# A nanobody against a DUF2529 domain-containing protein

The target was a DUF2529 domain-containing protein from Bacillaceae.

Target sequence: MKIFQTQLQGLIRKIDDYEESFEEATRYIAQSMISDGKVYIFGDMEMVGIIPQALNGVDRLPGCLEASETSVFTPLDTVLIFSPNKGSKAAAKVADNARGAGGNVIGVFSETTENDGDMQIDWTSQCTVSFSTSISHGLMPTESGDRIGVPHLLVALHFYYALYFTTMEFMEEFEE

Starting nanobody, numbered sequentially along the chain: EVQLVESGGGLVQAGGSLRLSCVASGITISNALMAWYRQPPGNERDWVATIGKSKTYYADSVKGRFTVSRDNAKNTLYLQMNSLEPEDTATYYCWDIKRDIWGQGTLVTVSS

Predicted structure:
């Protein structure tokens, strides 16, 4: 347990490197919320677990809607995409739809190595602002040499809460 | 019990005026970021106006005709609707944005 906790704390502290990115992301989210725009959320793999938090939790993003690969967006929309896989075709489709409509894309991703070939999908290249969990492998060594403890959702939730708190704070101080 | 309750809707002739009220109970809406939305029959909810601490914002379709305001002493949000047109026919809702609380709506019908 101590090894996992120490490694996790290291990942969580990297969020401090994103101060300017959080400010930028927060402006997009807040602007969508106060006008005719909408805030959407998409998640895949284990990061799908962000969706019930964002839509139904006590600390939900007000008015947030779930996005799918068939969602239609506007230039006033902001789309949050959570996926541990830079090569996710579903995330790429959602990102393409949002950017093609002129909307903003905020991405949270992990550092998987699935994009190591010549013709790789990288949905994170479509993001207006993006955040890495810095997870590339399991945090816990085992006797077999395998690694376990790959906390994609846990760290993604940390980023979600940073976006939530910063947005709520900005909304109280919003004059424009 | 936390509630937003809209009132003041009704039938009105084109060119007329109505004032909608949204009374909050169980929470204080002073300085809260509040909005008005409307849902025309058979359509999705459309944004009408937003009011924050010191700024107000309006959809282009209502700018110059509608005014959002707030009476902190009465814990009430208002929407003054002037020069009403048949396309303003809708159920009007107030929304406490940060708390994500909606009222039940009040129907406005504008006849030609």
């Amino acid at each position: 347990m101590k090894i996992f906790q120490t490694q996790l704390q290291g990942l969580i502290r990297k969020i401090d490197d994103y101060e300017e990115s959080f400010e930028e992301a927060t402006r997009y989210i807040a602007q969508s919320m106060i006008s005719d725009g909408k805030v959407y959320i998409f998640g895949d793999m284990e990061m799908v677990g962000i969706i019930p938090q964002a839509l139904n939790g006590v600390d939900r993003l007000p008015g947030c809607l779930e996005a799918s690969e068939t969602s239609v967006f506007t230039p006033l929309d902001t789309v949050l995409i959570f996926s541990p896989n830079k090569g996710s075709k579903a995330a790429a489709k959602v990102a393409d739809n949002a950017r093609g409509a002129g909307g903003n894309v905020i991405g949270v991703f992990s550092e998987t190595t699935e994009n190591d070939g010549d013709m790789q999908i990288d949905w994170t290249s479509q993001c207006t602002v993006s955040f890495s969990t810095s997870i590339s492998h399991g945090l816990m060594p085992t006797e077999s040499g395998d690694r376990i403890g790959v906390p994609h959702l846990l760290v993604a939730l940390h980023f979600y809460y940073a976006l939530y708190f910063t947005t709520m704070e900005f909304m109280e101080e919003f004059e424009e | 019990e936390v509630q937003l309750v809209e009132s003041g809707g009704g039938l009105v002739q084109a060119g007329g005026s109505l004032r909608l009220s949204c009374v909050a109970s169980g929470i204080t809406i002073s300085n809260a970021l509040m909005a008005w939305y409307r849902q025309p029959p058979g359509n999705e909810r459309d944004w009408v106006a937003t009011i924050g601490k010191s700024k107000t914002y309006y959809a282009d379709s209502v700018k110059g005709r509608f005014t959002v305001s707030r009476d902190n002493a009465k814990n009430t949000l208002y929407l003054q609707m002037n020069s009403l047109e048949p396309e303003d026919t809708a159920t009007y809702y107030c929304w406490d944005i940060k708390r994500d609380i909606w009222g039940q709506g009040t129907l406005v019908t504008v006849s030609s």

Every structure and outcome here came from prediction, and no binding was measured.

## The target's tail and the Arg60 loop

We began with Y57D in the nanobody's CDR2, and it ranked worse than the template, our name for the best design so far. Tyr57 had rested against the target's C-terminal Phe174 and Glu176 and hydrogen-bonded to the backbone of Glu175 and Glu176. Aspartate gave no reliable pose, plausibly because it replaced a ring with a negative charge beside an acidic tail.

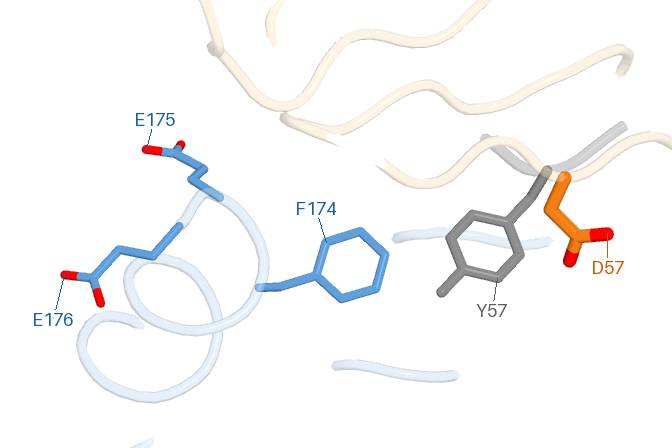
Y57D near target Phe174, Glu175 and Glu176, with the old side chain gray, the new one orange and target residues blue. Each close-up shows one of several predicted models, with close polar atoms joined by dashes; the text goes by what most predictions agree on, which may be fewer bonds.

Over in CDR3, D100T was computed to be unfavorable. Asp100 had formed a salt bridge with target Arg60, touched Pro62 and hydrogen-bonded to the Gly63 backbone. Neutral threonine could not supply that charge pairing, and the nanobody's placement became uncertain.

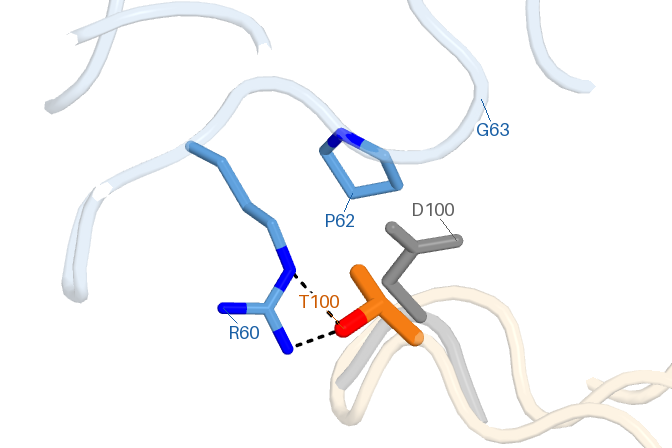
D100T beside target Arg60, Pro62 and Gly63.

With S54N+W95N, the modelled interaction got weaker. Ser54 in CDR2 had hydrogen-bonded to target Glu175, while Trp95 in CDR3 had covered Pro62 and Gly63. Losing a broad ring might well be costly, but with paired mutations and no dependable pose, we could not assign the blame.

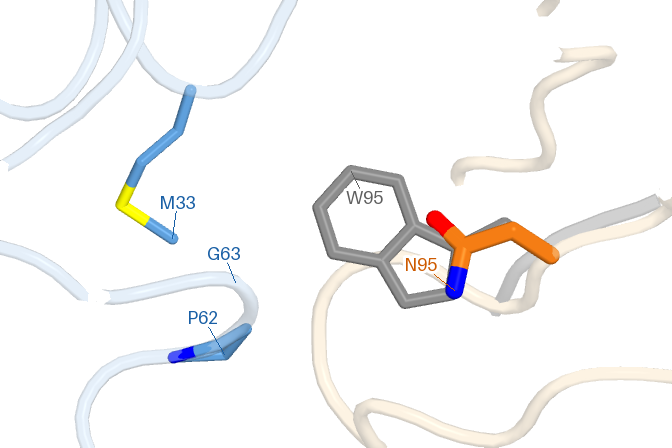
W95N with target Met33, Pro62 and Gly63.

Back at the nanobody's Asp100, the predicted effect of D100G was negative. Glycine left no side chain to meet target Arg60 or Pro62, and again no convincing complex emerged.

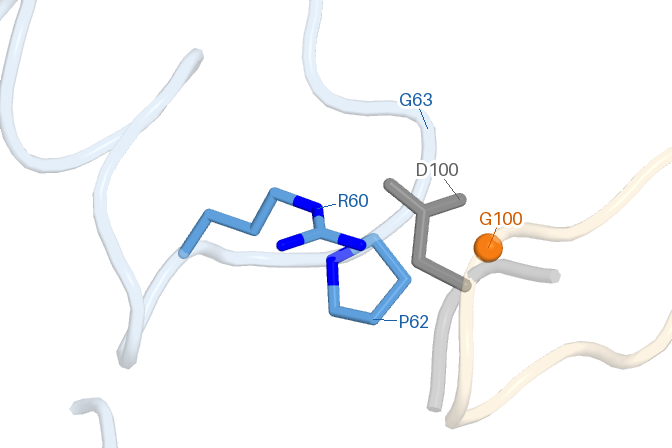
D100G next to target Arg60, Pro62 and Gly63.

## Around Met171 and the flanking loops

The design carrying L33I+I97V ranked worse. Leu33 in CDR1 and Ile97 in CDR3 had both leaned on Met171, in a target helix. The replacements stayed hydrophobic but changed shape, and the pose was too uncertain to show which mattered.

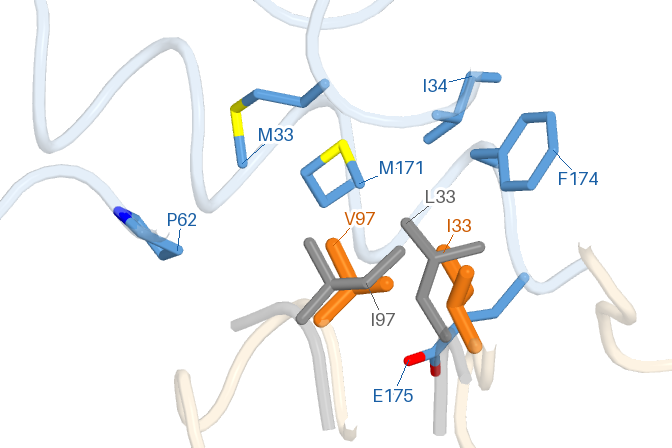
L33I+I97V among target Met33, Ile34, Pro62, Met171, Phe174 and Glu175.

Next came S54K+D100N, also computed to be unfavorable. It replaced the serine bonded to target Glu175 and neutralized the partner of Arg60. No trustworthy pose resulted. Asparagine's missing charge would fit the earlier results at position 100, although Lys54 may have contributed.

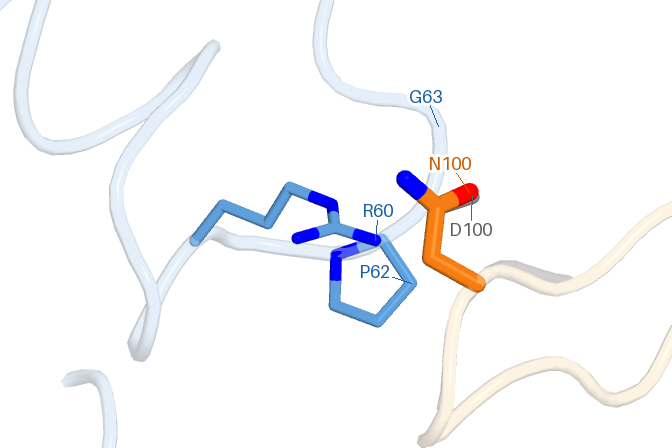
D100N laid onto the earlier design's pose, near target Arg60, Pro62 and Gly63.

With L33V, the modelled interaction got stronger, and this design became the template. Valine touched target Met171 just as leucine had, so the local contact did not explain the gain. Elsewhere, the nanobody's Thr50 gained packing against target Ile34, and the backbones of Ser54 and Lys55 bonded to Glu175, while Tyr37 lost its bond to the target's Ser35 backbone. Perhaps the shorter side chain let CDR2 settle differently.

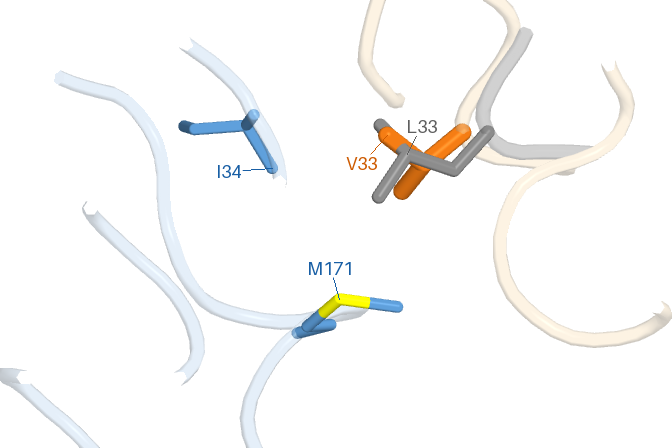
L33V beside target Ile34 and Met171.

## CDR2 and CDR3 at the edges of the site

On the Val33 template, S54G had a negative predicted effect. Glycine kept the backbone hydrogen bond to target Glu175 but gave up the one from serine's hydroxyl, and the nanobody's Tyr57 lost touch with target Ile34. Either loss could have mattered in this setting.

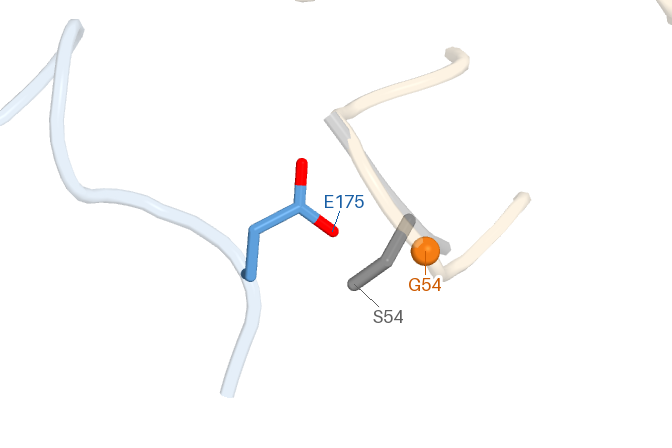
S54G next to target Glu175.

Y57R ranked far worse. In this template, the nanobody's Tyr57 lay against target Ile34. A positive charge might seem suited to the nearby acidic tail, yet arginine produced no credible pose, suggesting that this position needed the ring's packing more than a charge.

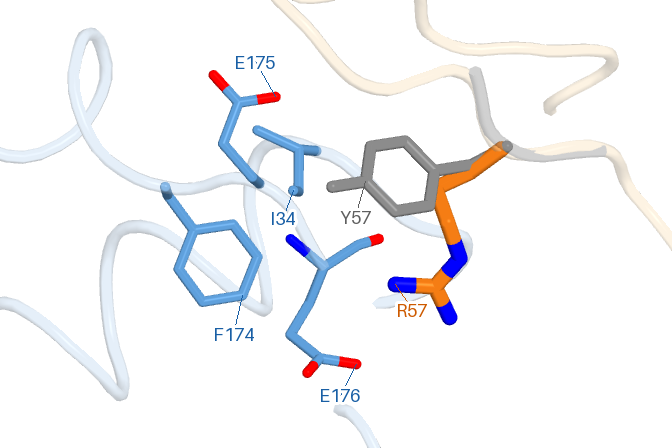
Y57R laid onto the earlier design's pose, with target Ile34, Phe174, Glu175 and Glu176.

D100T returned, now alongside Val33, and the modelled interaction got much weaker. The template's Asp100 still paired with target Arg60 and touched Pro62. With threonine the pose was again unresolved, consistent with a continuing need for the salt bridge.

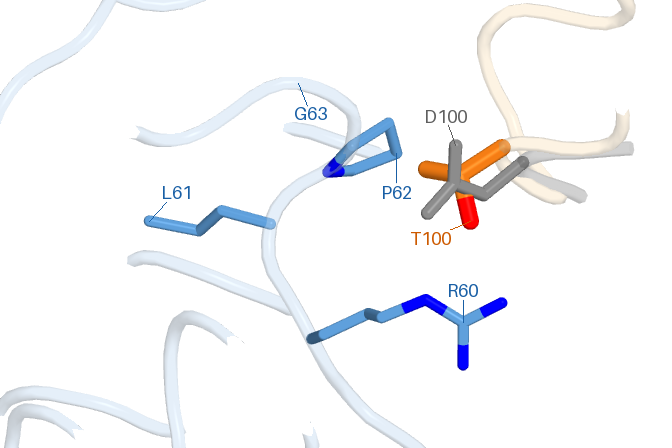
D100T laid onto the earlier design's pose, by target Arg60, Leu61, Pro62 and Gly63.

## The helix around Met168 and the adjoining tail

S54N+K98W was computed to be highly favorable, and both mutations joined Val33 in the template. Lys98 in CDR3 had lain along target Met168, Met171 and Glu172, bonding to the Met168 backbone and forming a salt bridge with Glu172. Tryptophan gave up those polar links and spread across target Met33, Pro62, Tyr164, Thr167, Met168 and Met171, a largely nonpolar surface well suited to an indole ring.

Meanwhile, Asn54 kept the backbone bond to target Glu175, and its side chain bonded to that residue's backbone. The nanobody's Val33 reached Phe174, and Tyr57 traded its Ile34 contact for a hydrogen bond to Glu175. This design alone could not divide the credit between the mutations.

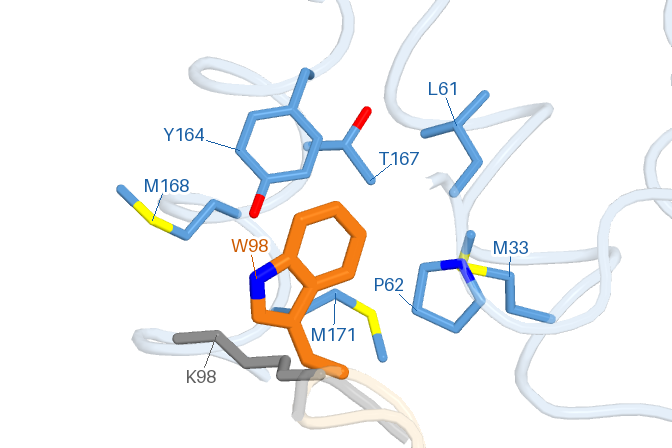
K98W among target Met33, Leu61, Pro62, Tyr164, Thr167, Met168 and Met171.

For Y57V, the predicted effect was strongly negative. Tyrosine had packed against target Phe174 and bonded to Glu175, whereas valine only grazed Ile34. The nanobody's Lys53 also lost its hold on Glu175 and Glu176, despite Lys55 picking up contacts with Phe174 and Glu176. Valine was probably too short to keep the tail in place.

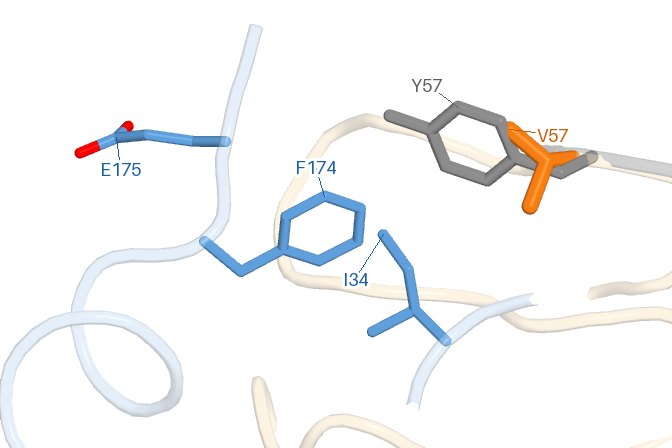
Y57V near target Ile34, Phe174 and Glu175.

N54G left the ranking essentially unchanged, so we kept Asn54. The side-chain hydrogen bond disappeared, but the backbone still held target Glu175. With Trp98 present, the side chain at 54 seemed dispensable. Notice also that this design differed from the earlier Gly54 design only by K98W, and ranked much better, which pointed to tryptophan as the main source of the gain.

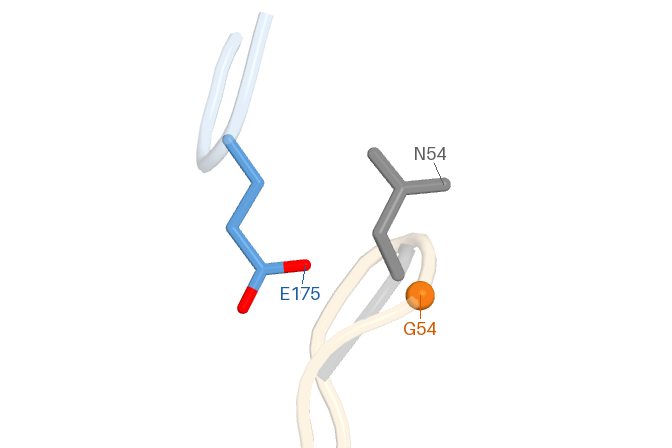
N54G beside target Glu175.

When we came to W98R, the modelled interaction became far weaker. Arginine formed a salt bridge with target Glu172, as lysine once had, but abandoned the surface tryptophan had covered. The nanobody's Asn54 and Tyr57 each lost a hydrogen bond to Glu175 too. An ion pair apparently could not replace broad hydrophobic packing here.

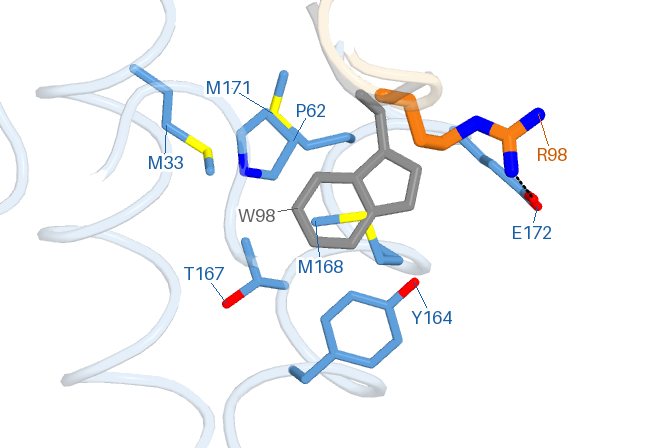
W98R with target Met33, Pro62, Tyr164, Thr167, Met168, Met171 and Glu172.

In CDR2, K53R was computed to be unfavorable. Arginine preserved lysine's salt bridge with target Glu176 and its backbone bond to Glu175, and added a bond to the Glu172 backbone. It did lose the packing against Glu176, but the contacts offered no clear explanation.

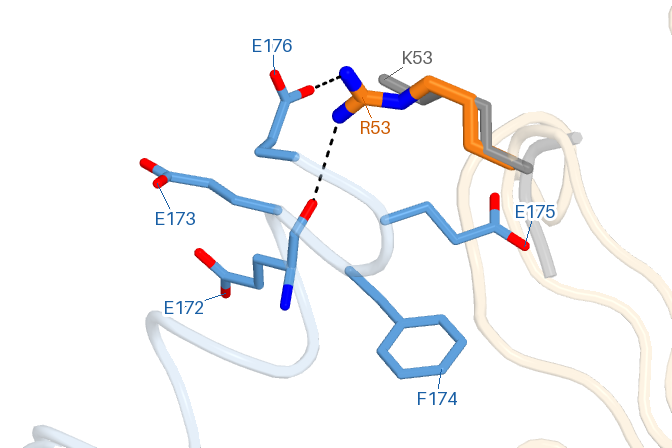
K53R along target Glu172, Glu173, Phe174, Glu175 and Glu176.

Y57F+W98P ranked much worse. Phe57 kept the contact with target Phe174 and touched Ile34, but had no hydroxyl for Glu175. Pro98 reached only Met171, leaving most of tryptophan's patch uncovered. The nanobody's Lys53 also lost Glu176, and Asn54 lost its bond to the Glu175 backbone. Removing tryptophan was a likely cause, though phenylalanine was never tested alone.

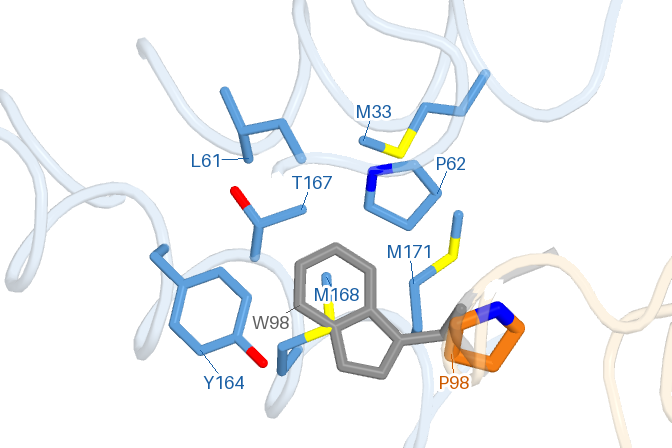
W98P with target Met33, Leu61, Pro62, Tyr164, Thr167, Met168 and Met171.

## The whole interface

The best design carried L33V+S54N+K98W. It ranked far better than the starting nanobody, and its interface was predicted with confidence.

Final sequence: EVQLVESGGGLVQAGGSLRLSCVASGITISNAVMAWYRQPPGNERDWVATIGKNKTYYADSVKGRFTVSRDNAKNTLYLQMNSLEPEDTATYYCWDIWRDIWGQGTLVTVSS

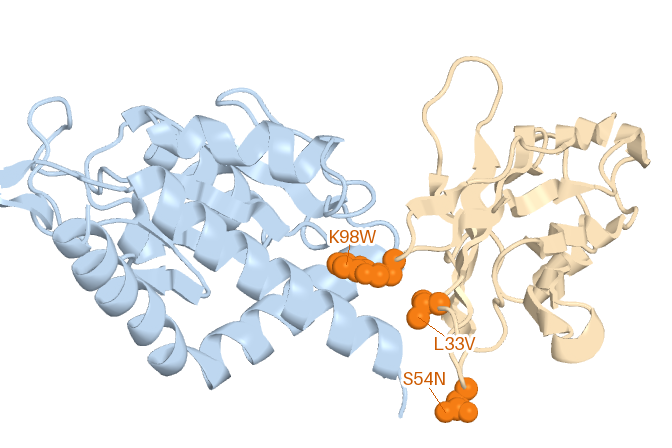
The final complex, with the target pale blue, the nanobody pale orange and side chains that differ from the start as orange spheres.

So what did this target want? Above all, the predictions favored a large aromatic side chain at nanobody position 98, covering the patch formed by target Met33, Pro62, Tyr164, Thr167, Met168 and Met171. Tryptophan outranked both lysine and arginine there. Nearby, valine was preferred to leucine at nanobody position 33, against target Met171 and Phe174.

At the edges, the predictions favored aspartate at nanobody position 100, facing target Arg60, and tyrosine at 57 with lysine at 53, holding the acidic tail. Position 54 bonded to Glu175 through its backbone and tolerated glycine once Trp98 was in place. The nanobody's Tyr37, Trp47 and Thr50 met the target from Ile34 to Asp36, while Trp95 and Ile97 supplied further packing, though none of these was mutated alone.

The changes to avoid, by these predictions, were removing the negative charge at 100, putting a small or charged residue at 57, lengthening Lys53 to arginine, and trading the ring at 98 for a salt bridge.